Engineer: The target is a flavodoxin-like domain-containing protein from Thermoplasmata, with this sequence: MKVCIVYDSKYGNGKKCVEYLQHIIAAKKYDVEIFSVHETKPSSLPKADYYIFSSPTHIGSPTRKMKKFLRNLSVTKANYALMTTCIDFKTKALQKMEKILQNKGMIKASDGIKIKVNGMKGSLEESYKQKLEEFADKMFSTYPKDA

The starting minibinder is: NNASRSELNPVGLELYEQFQREGRGIYDYFRREAREGGDAAYFLREMEEELREAKRFALAEFREEMGENYEESQEALLAALIDRDIARAIRRFQ

Predicted starting complex, target first:
């Protein structure tokens, strides 16, 4: 199984999350790569069985760079899951990303996850690693192993 | 000062509330940095820049969400309420 993680991060919390998630996925013996929206064009993404998109929340939304990336995504009909880092759980960032991906014909494989940050440039919530482990377990428990 | 959040349409109200949530986090962070012995004038400037960036983002989201239903008067109201909150944050910081 090949997994492609695409992220945006301004102050490093999103990057910490996706790096830990990469560690978890690699420990499950899956191939996994991480791509920053700032260094990668949507057309340059490799073909993968599963895509994970992560953006910090900004005014209840994903970053504009992530939205632009998703709107220009050349991949379609692939499985995805979503993550956001947020100061407050009332964010609509996951819903907004999901709407874009639905319009692209992507397949939602599992519920998205919200990871709390303790203010601007603040630390991640204490339980973030456990939440990411549960996220990965749910994500791959519903994925068809063979066709 | 006379602008009222009750006059915002649902899109404007949601964005204003999201701005307020993010704005409190921005204020608390820079206030903490200044209190812990940092250069207060420097952190005030950084806070103001972050609040203004958040304002620009909120207005861009308003235009996008409204689309062909865009109302210039509603954007102006949203901007005025955000400007009032930024001015208050600056005064409280000093």
């Amino acid at each position: 199984m090949k997994v492609c993680i695409v992220y945006d991060s301004k102050y490093g919390n999103g990057k910490k999350c996706v790096e830990y998630l990469q560690h978890i996925i690699a420990a499950k013996k899956y191939d996994v790569e991480i791509f920053s929206v700032h260094e990668t064009k949507p057309s340059s993404l490799p073909k993968a069985d599963y895509y994970i998109f992560s953006s910090p929340t900004h005014i209840g939304s994903p970053t504009r760079k992530m939205k632009k990336f998703l709107r220009n995504l050349s991949v379609t009909k692939a499985n995805y899951a979503l993550m956001t880092t947020c100061i407050d759980f009332k964010t609509k960032a996951l819903q907004k990303m999901e709407k874009i991906l639905q319009n692209k014909g992507m397949i939602k494989a599992s519920d998205g996850i919200k990871i709390k940050v303790n203010g601007m440039k603040g630390s991640l919530e204490e339980s973030y690693k456990q939440k990411l482990e549960e996220f990965a377990d749910k994500m791959f428990s519903t994925y068809p192993k063979d066709a | 000062n006379n602008a009222s959040r009750s006059e915002l349409n649902p899109v404007g109200l949601e964005l204003y509330e999201q701005f307020q949530r993010e704005g409190r986090g921005i204020y608390d962070y820079f206030r903490r940095e200044a209190r812990e012995g940092g250069d207060a004038a420097y952190f005030l400037r950084e806070m103001e820049e972050e609040l203004r960036e958040a304002k620009r983002f909120a207005l861009a989201e308003f235009r996008e969400e409204m689309g062909e239903n865009y109302e210039e008067s509603q954007e102006a109201l949203l901007a005025a309420l955000i400007d009032r909150d930024i001015a208050r944050a600056i005064r409280r910081f000093q």

Analyst: All structures and binding effects here are a model's predictions, presumably reasonable guesses, and none has been measured.

Engineer: Does E to F at position 61 of the binder enhance binding?

Analyst: No, it is predicted to reduce binding sharply. In helix 2, E61 hydrogen bonds to the target's S61 and forms salt bridges with its R64, K67 and K96. With F, the model cannot place the binder reliably, so there are no new contacts to read. A rigid, bulky ring may fit poorly here. The starting design remains the incumbent, our best so far.

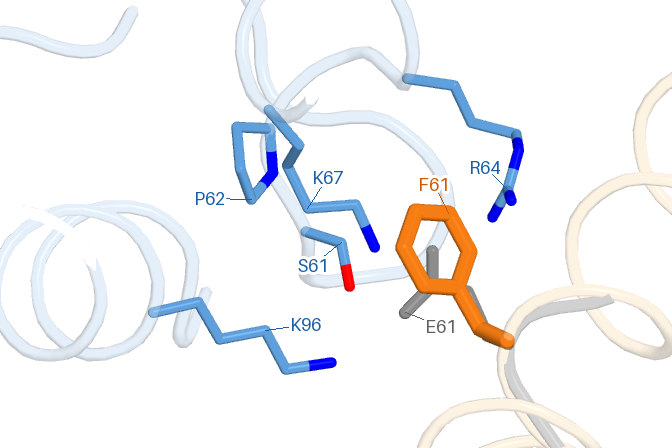
E to F at position 61, laid onto the earlier pose, with the old side chain gray, the new one orange and target residues S61, P62, R64, K67 and K96 blue. Only one of the repeated predictions is pictured each time, with dashes for its possible hydrogen bonds; the text counts only contacts that most of the models share.

Engineer: Is binding impaired by Y to A at position 42?

Analyst: Not at all; the prediction is that it's enhanced. Neither side chain at this helix 2 position keeps in contact with the target, so the interface doesn't explain the gain. Removing the ring might affect the binder's own fold, and alanine suits helices. This mutant becomes the incumbent.

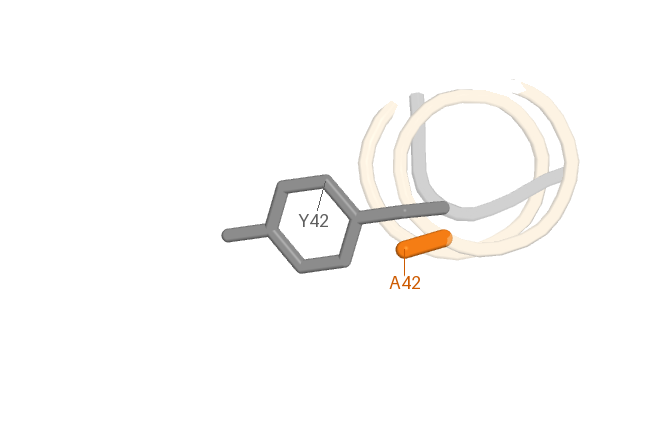
Y to A at position 42, with no target residue near enough to draw.

Engineer: With E to L at position 14, does the binder hold the target more tightly than the incumbent?

Analyst: No; modelled binding is weaker. E14, in helix 1, only grazes the target's K92, and leucine makes no lasting contact. The binder's R21 settles against target D88, but its Q18 loses contact with G60 and a hydrogen bond to the K90 backbone, and its I26 leaves M120. The cost seems to be indirect. We keep E14.

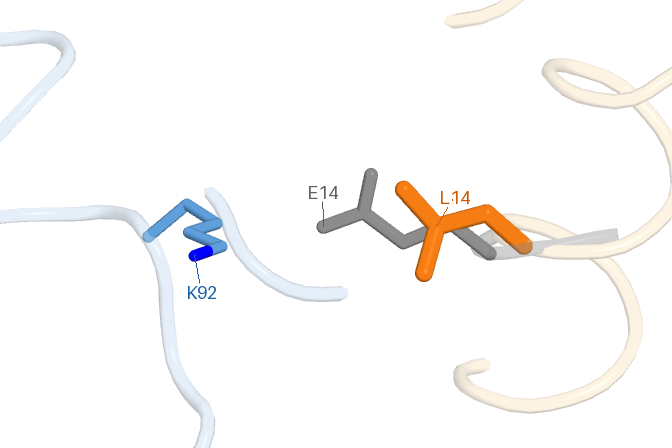
E to L at position 14, beside target K92.

Engineer: Should E to L at position 22 go into the affinity-maturation round?

Analyst: No; it seems to undermine predicted binding badly. E22, in helix 1, rests against the target's I59 and hydrogen bonds to its backbone. Leucine touches target I59, I87 and M120, but its side chain cannot make that bond. The binder shifts: its Y29 moves from M120 to G119 and G122, and its Q18 loses G60 and the K90 backbone. I infer that the polar anchor matters more than the extra hydrophobic contact, and E22 stays.

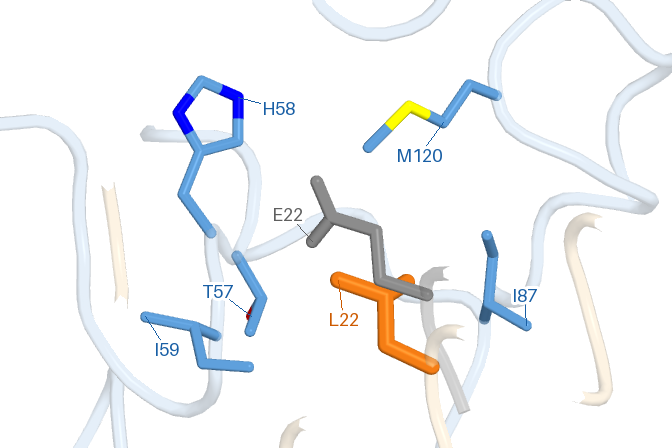
E to L at position 22, among target T57, H58, I59, I87 and M120.

Engineer: Does E to S at position 14 leave affinity intact?

Analyst: No, computed affinity drops. Serine gives up the light touch on target K92. The binder's Q18 again loses G60 and the K90 backbone, and its R21 loses contact with K90. A small polar residue fails as leucine does, so hydrophobicity alone is unlikely to be the problem. The incumbent stands.

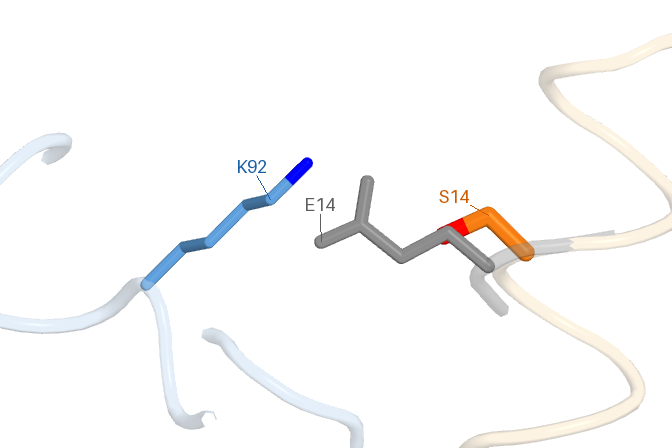
E to S at position 14, beside target K92.

Engineer: Does E to M at position 14 enhance binding?

Analyst: No, the model has it greatly reducing binding. Methionine still brushes target K92, and the binder's R21 gains contact with D88, but its Q18 loses the K90 hydrogen bond and its F57 leaves S61. All three replacements remove a negative charge near the target's lysines, which may be their shared cost, though the contacts don't explain why this drop is so large. E14 is retained.

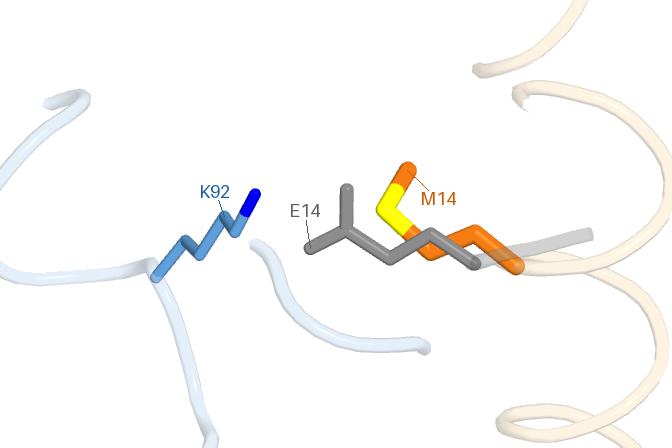
E to M at position 14, beside target K92.

Engineer: Is binding impaired by E to Q at position 50?

Analyst: Not at all; it's predicted to be greatly enhanced. E50, in helix 2, has a salt bridge to target K10, a hydrogen bond to Y11 and contact with M120. Glutamine keeps the M120 contact and trades the others for a hydrogen bond to the M120 backbone. Its amide can donate such a bond, which a carboxylate cannot, and that may seat the binder better.

Elsewhere, the binder's E22 gains a bond to the G60 backbone, its I26 meets I87 and its R21 lies against D88. Its Y29 leaves M120 and K121, and its Q18 loses the K90 bond, so that bond appears dispensable. This is the new incumbent.

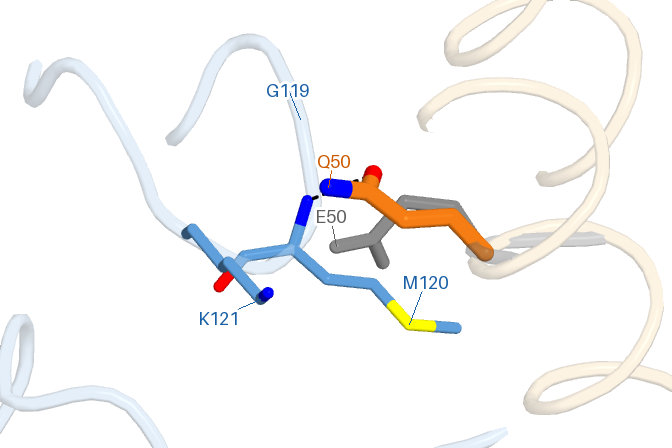
E to Q at position 50, with the old binder laid onto the new pose, near target G119, M120 and K121.

Engineer: Take Y to H at position 29, Q to W at position 50 and E to S at position 64. Does that mutant bind more tightly than the incumbent?

Analyst: No; binding is expected to be far weaker. In helix 1, Y29 lies against target N118, which histidine scarcely reaches. Tryptophan spreads over target G119, M120 and K121 but lacks glutamine's backbone bond. In helix 2, serine gives up E64's salt bridges to target R64, K67 and R71, leaving a faint touch on R64. The binder's E46 and E65 also lose their bridges to K121 and K96. The lost polar contacts plausibly add up, but no single substitution can be blamed. None is kept.

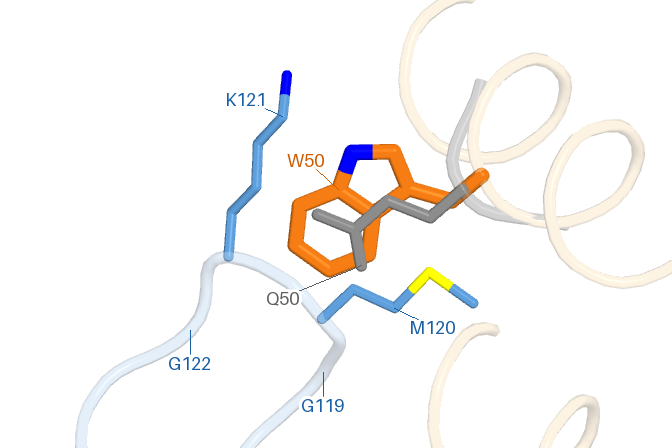
Q to W at position 50, near target G119, M120, K121 and G122.

Engineer: Should R to P at position 5, A to L at position 54 and E to L at position 61 go into affinity maturation together?

Analyst: Yes; the set seems to boost predicted binding. Position 5 is in a loop, and neither residue there engages the target. In helix 2, A54 only skims target I59 and M120, whereas leucine sits firmly against I59. L61 exchanges a hydrogen bond to target S61 and a salt bridge to K67 for close contact with I59 and S61.

The binder's L15 also reaches I59, though its F57 withdraws from it, and its E64 and E65 lose bridges to R71 and K96. Enclosing the target's isoleucine with leucines may outweigh those losses, but this mutant can't divide the credit. All three enter the incumbent.

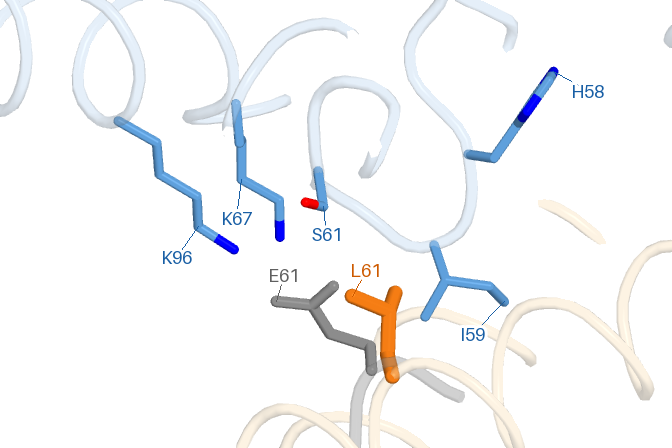
E to L at position 61, near target H58, I59, S61, K67 and K96.

Engineer: Does E to R at position 46 leave affinity intact?

Analyst: Yes, computed affinity is about the same. E46, in helix 2, forms a salt bridge with target K121, while arginine holds no contact. Even reversing the charge is tolerated, so that bridge probably contributes little. With no gain, the incumbent keeps E46.

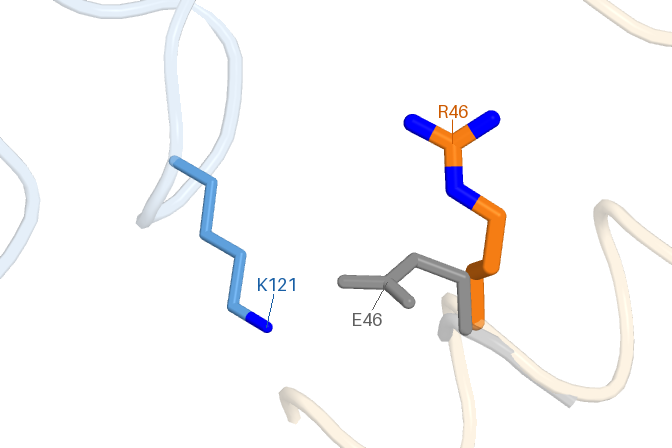
E to R at position 46, beside target K121.

Engineer: Does combining E to Q at position 22, E to A at position 46 and F to Y at position 57 enhance binding?

Analyst: No, it reduces modelled binding. Q22 keeps the hydrogen bonds to the backbone of target I59 and G60, and the contact with H58, but no longer nestles against I59. Alanine drops the K121 bridge. In helix 2, Y57 retains phenylalanine's contacts with target H58 and M120 but loses K10. Since position 46 tolerates arginine, I suspect position 22 or 57, though neither is isolated. The set is dropped.

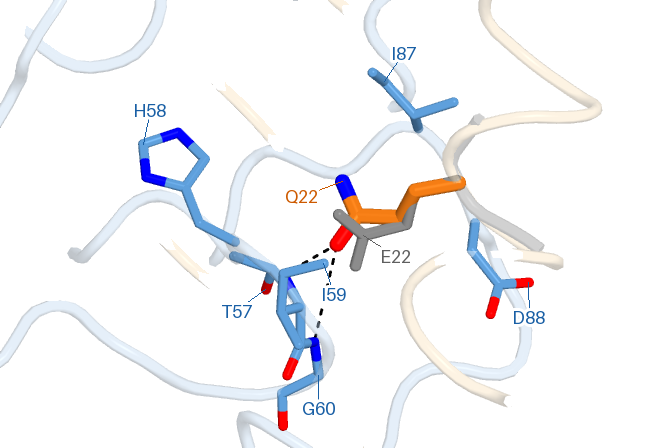
E to Q at position 22, among target T57, H58, I59, G60, I87 and D88.

Engineer: Is binding impaired by L to E at position 61?

Analyst: Yes, the prediction has it impaired. Glutamate recovers its hydrogen bond to target S61 and its bridge to K67, but gives up leucine's snug fit against I59 and S61. The binder's F57 returns to I59, and its E64 regains the R71 bridge while losing close contact with target R64. This reversal isolates L61 as helpful in the incumbent, so it stays. Given the phenylalanine result in the starting design, the site seems to suit a moderately sized aliphatic side chain rather than just any hydrophobic one.

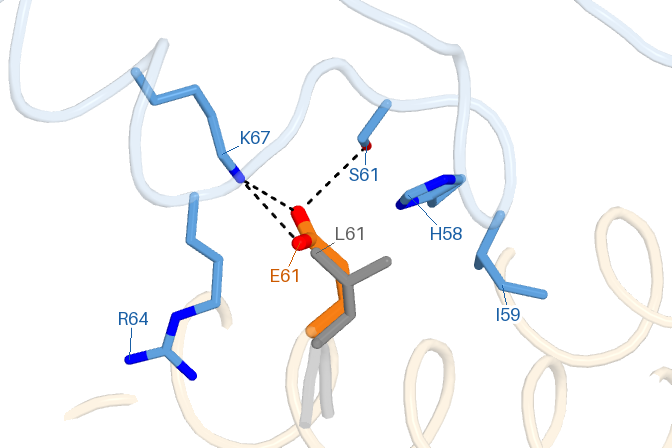
L to E at position 61, near target H58, I59, S61, R64 and K67.

Engineer: With E to D at position 22, E to Q at position 46 and A to R at position 58, is binding tighter than the incumbent's?

Analyst: No; predicted binding is much weaker, and the model finds no trustworthy arrangement for the complex. Aspartate may be too short for E22's bonds to the backbone of target I59 and G60. A58, in helix 2, lies against I59, where a long, charged arginine could crowd the interface. Glutamine cannot form E46's salt bridge to K121, probably a minor matter. These are guesses about changes made together, and none carries forward.

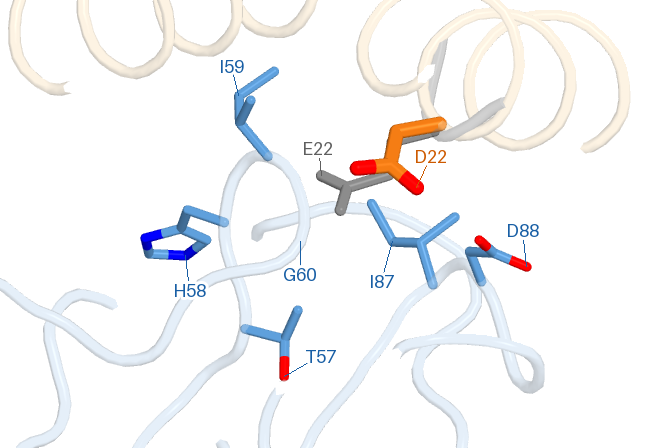
E to D at position 22, laid onto the earlier pose, among target T57, H58, I59, G60, I87 and D88.

Engineer: Should Q to T at position 18, I to Y at position 26 and E to N at position 53 go into affinity maturation?

Analyst: No; together they seem to undermine computed binding. In helix 1, T18 keeps target I59 but loses G60, and Y26 keeps I87 but swaps M120 for G119. In helix 2, N53 still touches target M120 but lacks E53's salt bridge to K10 and hydrogen bond to Y11.

The binder's E22 now meets I87 and comes near D88, a like charge, and its F57 regains I59. Meanwhile, its L15, E46 and E64 lose contacts with target I59, K121 and R64, respectively. The lost polar bonds or the repulsion could be responsible, but the substitutions can't be separated. The incumbent stands.

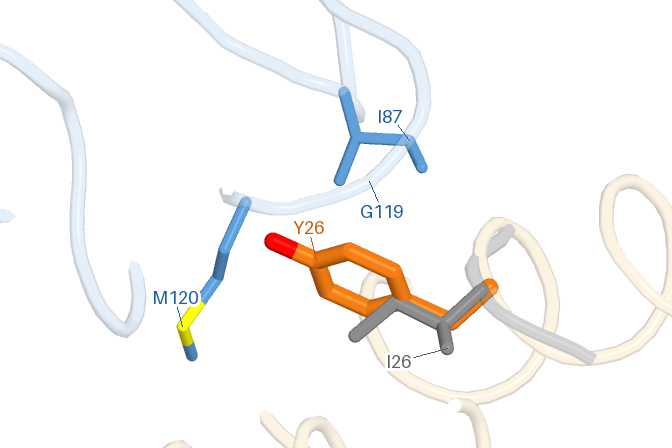
I to Y at position 26, near target I87, G119 and M120.

Engineer: Does E to A at position 49 leave affinity intact?

Analyst: Yes, predicted affinity is essentially unchanged. E49, in helix 2, also forms a salt bridge with target K121, and alanine makes no contact. Neighboring E46 may compensate, or pairing with this lysine may simply be worth little. We keep E49.

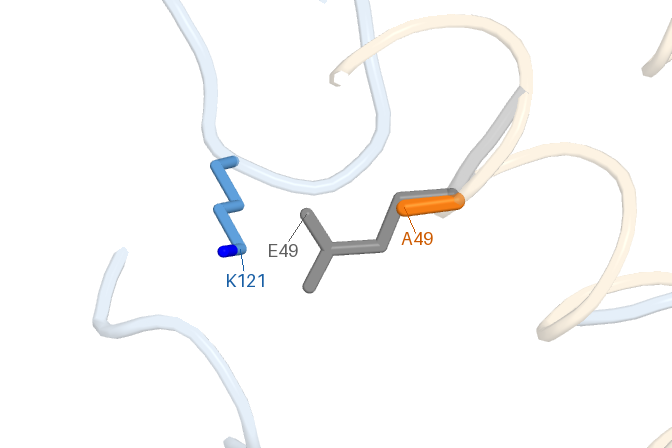
E to A at position 49, beside target K121.

Engineer: Which design is best overall?

Analyst: The incumbent, which is predicted to bind far better than the start, with a confidently modelled interface. It carries R to P at position 5, Y to A at 42, E to Q at 50, A to L at 54 and E to L at 61.

Its sequence is: NNASPSELNPVGLELYEQFQREGRGIYDYFRREAREGGDAAAFLREMEEQLRELKRFALALFREEMGENYEESQEALLAALIDRDIARAIRRFQ

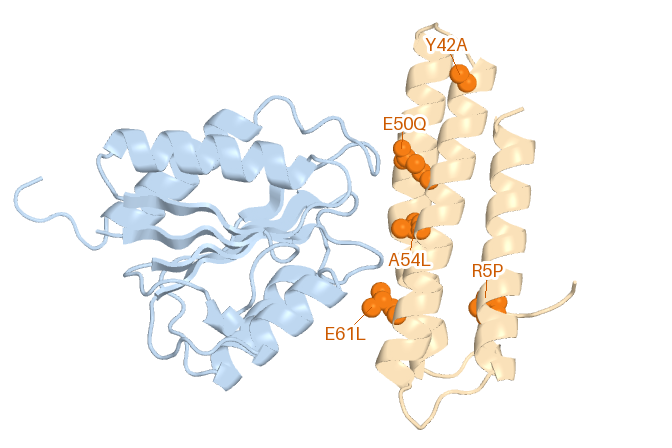
The final complex, with the target pale blue, the binder pale orange and the side chains that differ from the start as orange spheres.

Engineer: What does this target want from a binder?

Analyst: The predictions favor a largely hydrophobic cradle for the target's I59, made here by binder L15, Q18, F19, L54, A58 and L61. Of these, leucine at 61 has the most direct support. They also favor polar side chains that reach the target's loop backbones: glutamate at 22 for I59 and G60, and glutamine at 50 for M120.

Binder I26 and F57 add nonpolar cover over M120, while E53 pairs with target K10 and Y11, and E64 with K67. All four look worth keeping, though they are only changed in combinations. R21 pairs with target D88 but is never varied. Glutamate at 14 and alanine at 42 are favored despite little or no contact, whereas either salt bridge to K121 seems expendable on its own.

The predictions argue against phenylalanine at 61, removing the charge at 14 and trading the anchor at 22 for leucine. Less certainly, they discourage other changes at 22 and bulky residues at 50 or 58.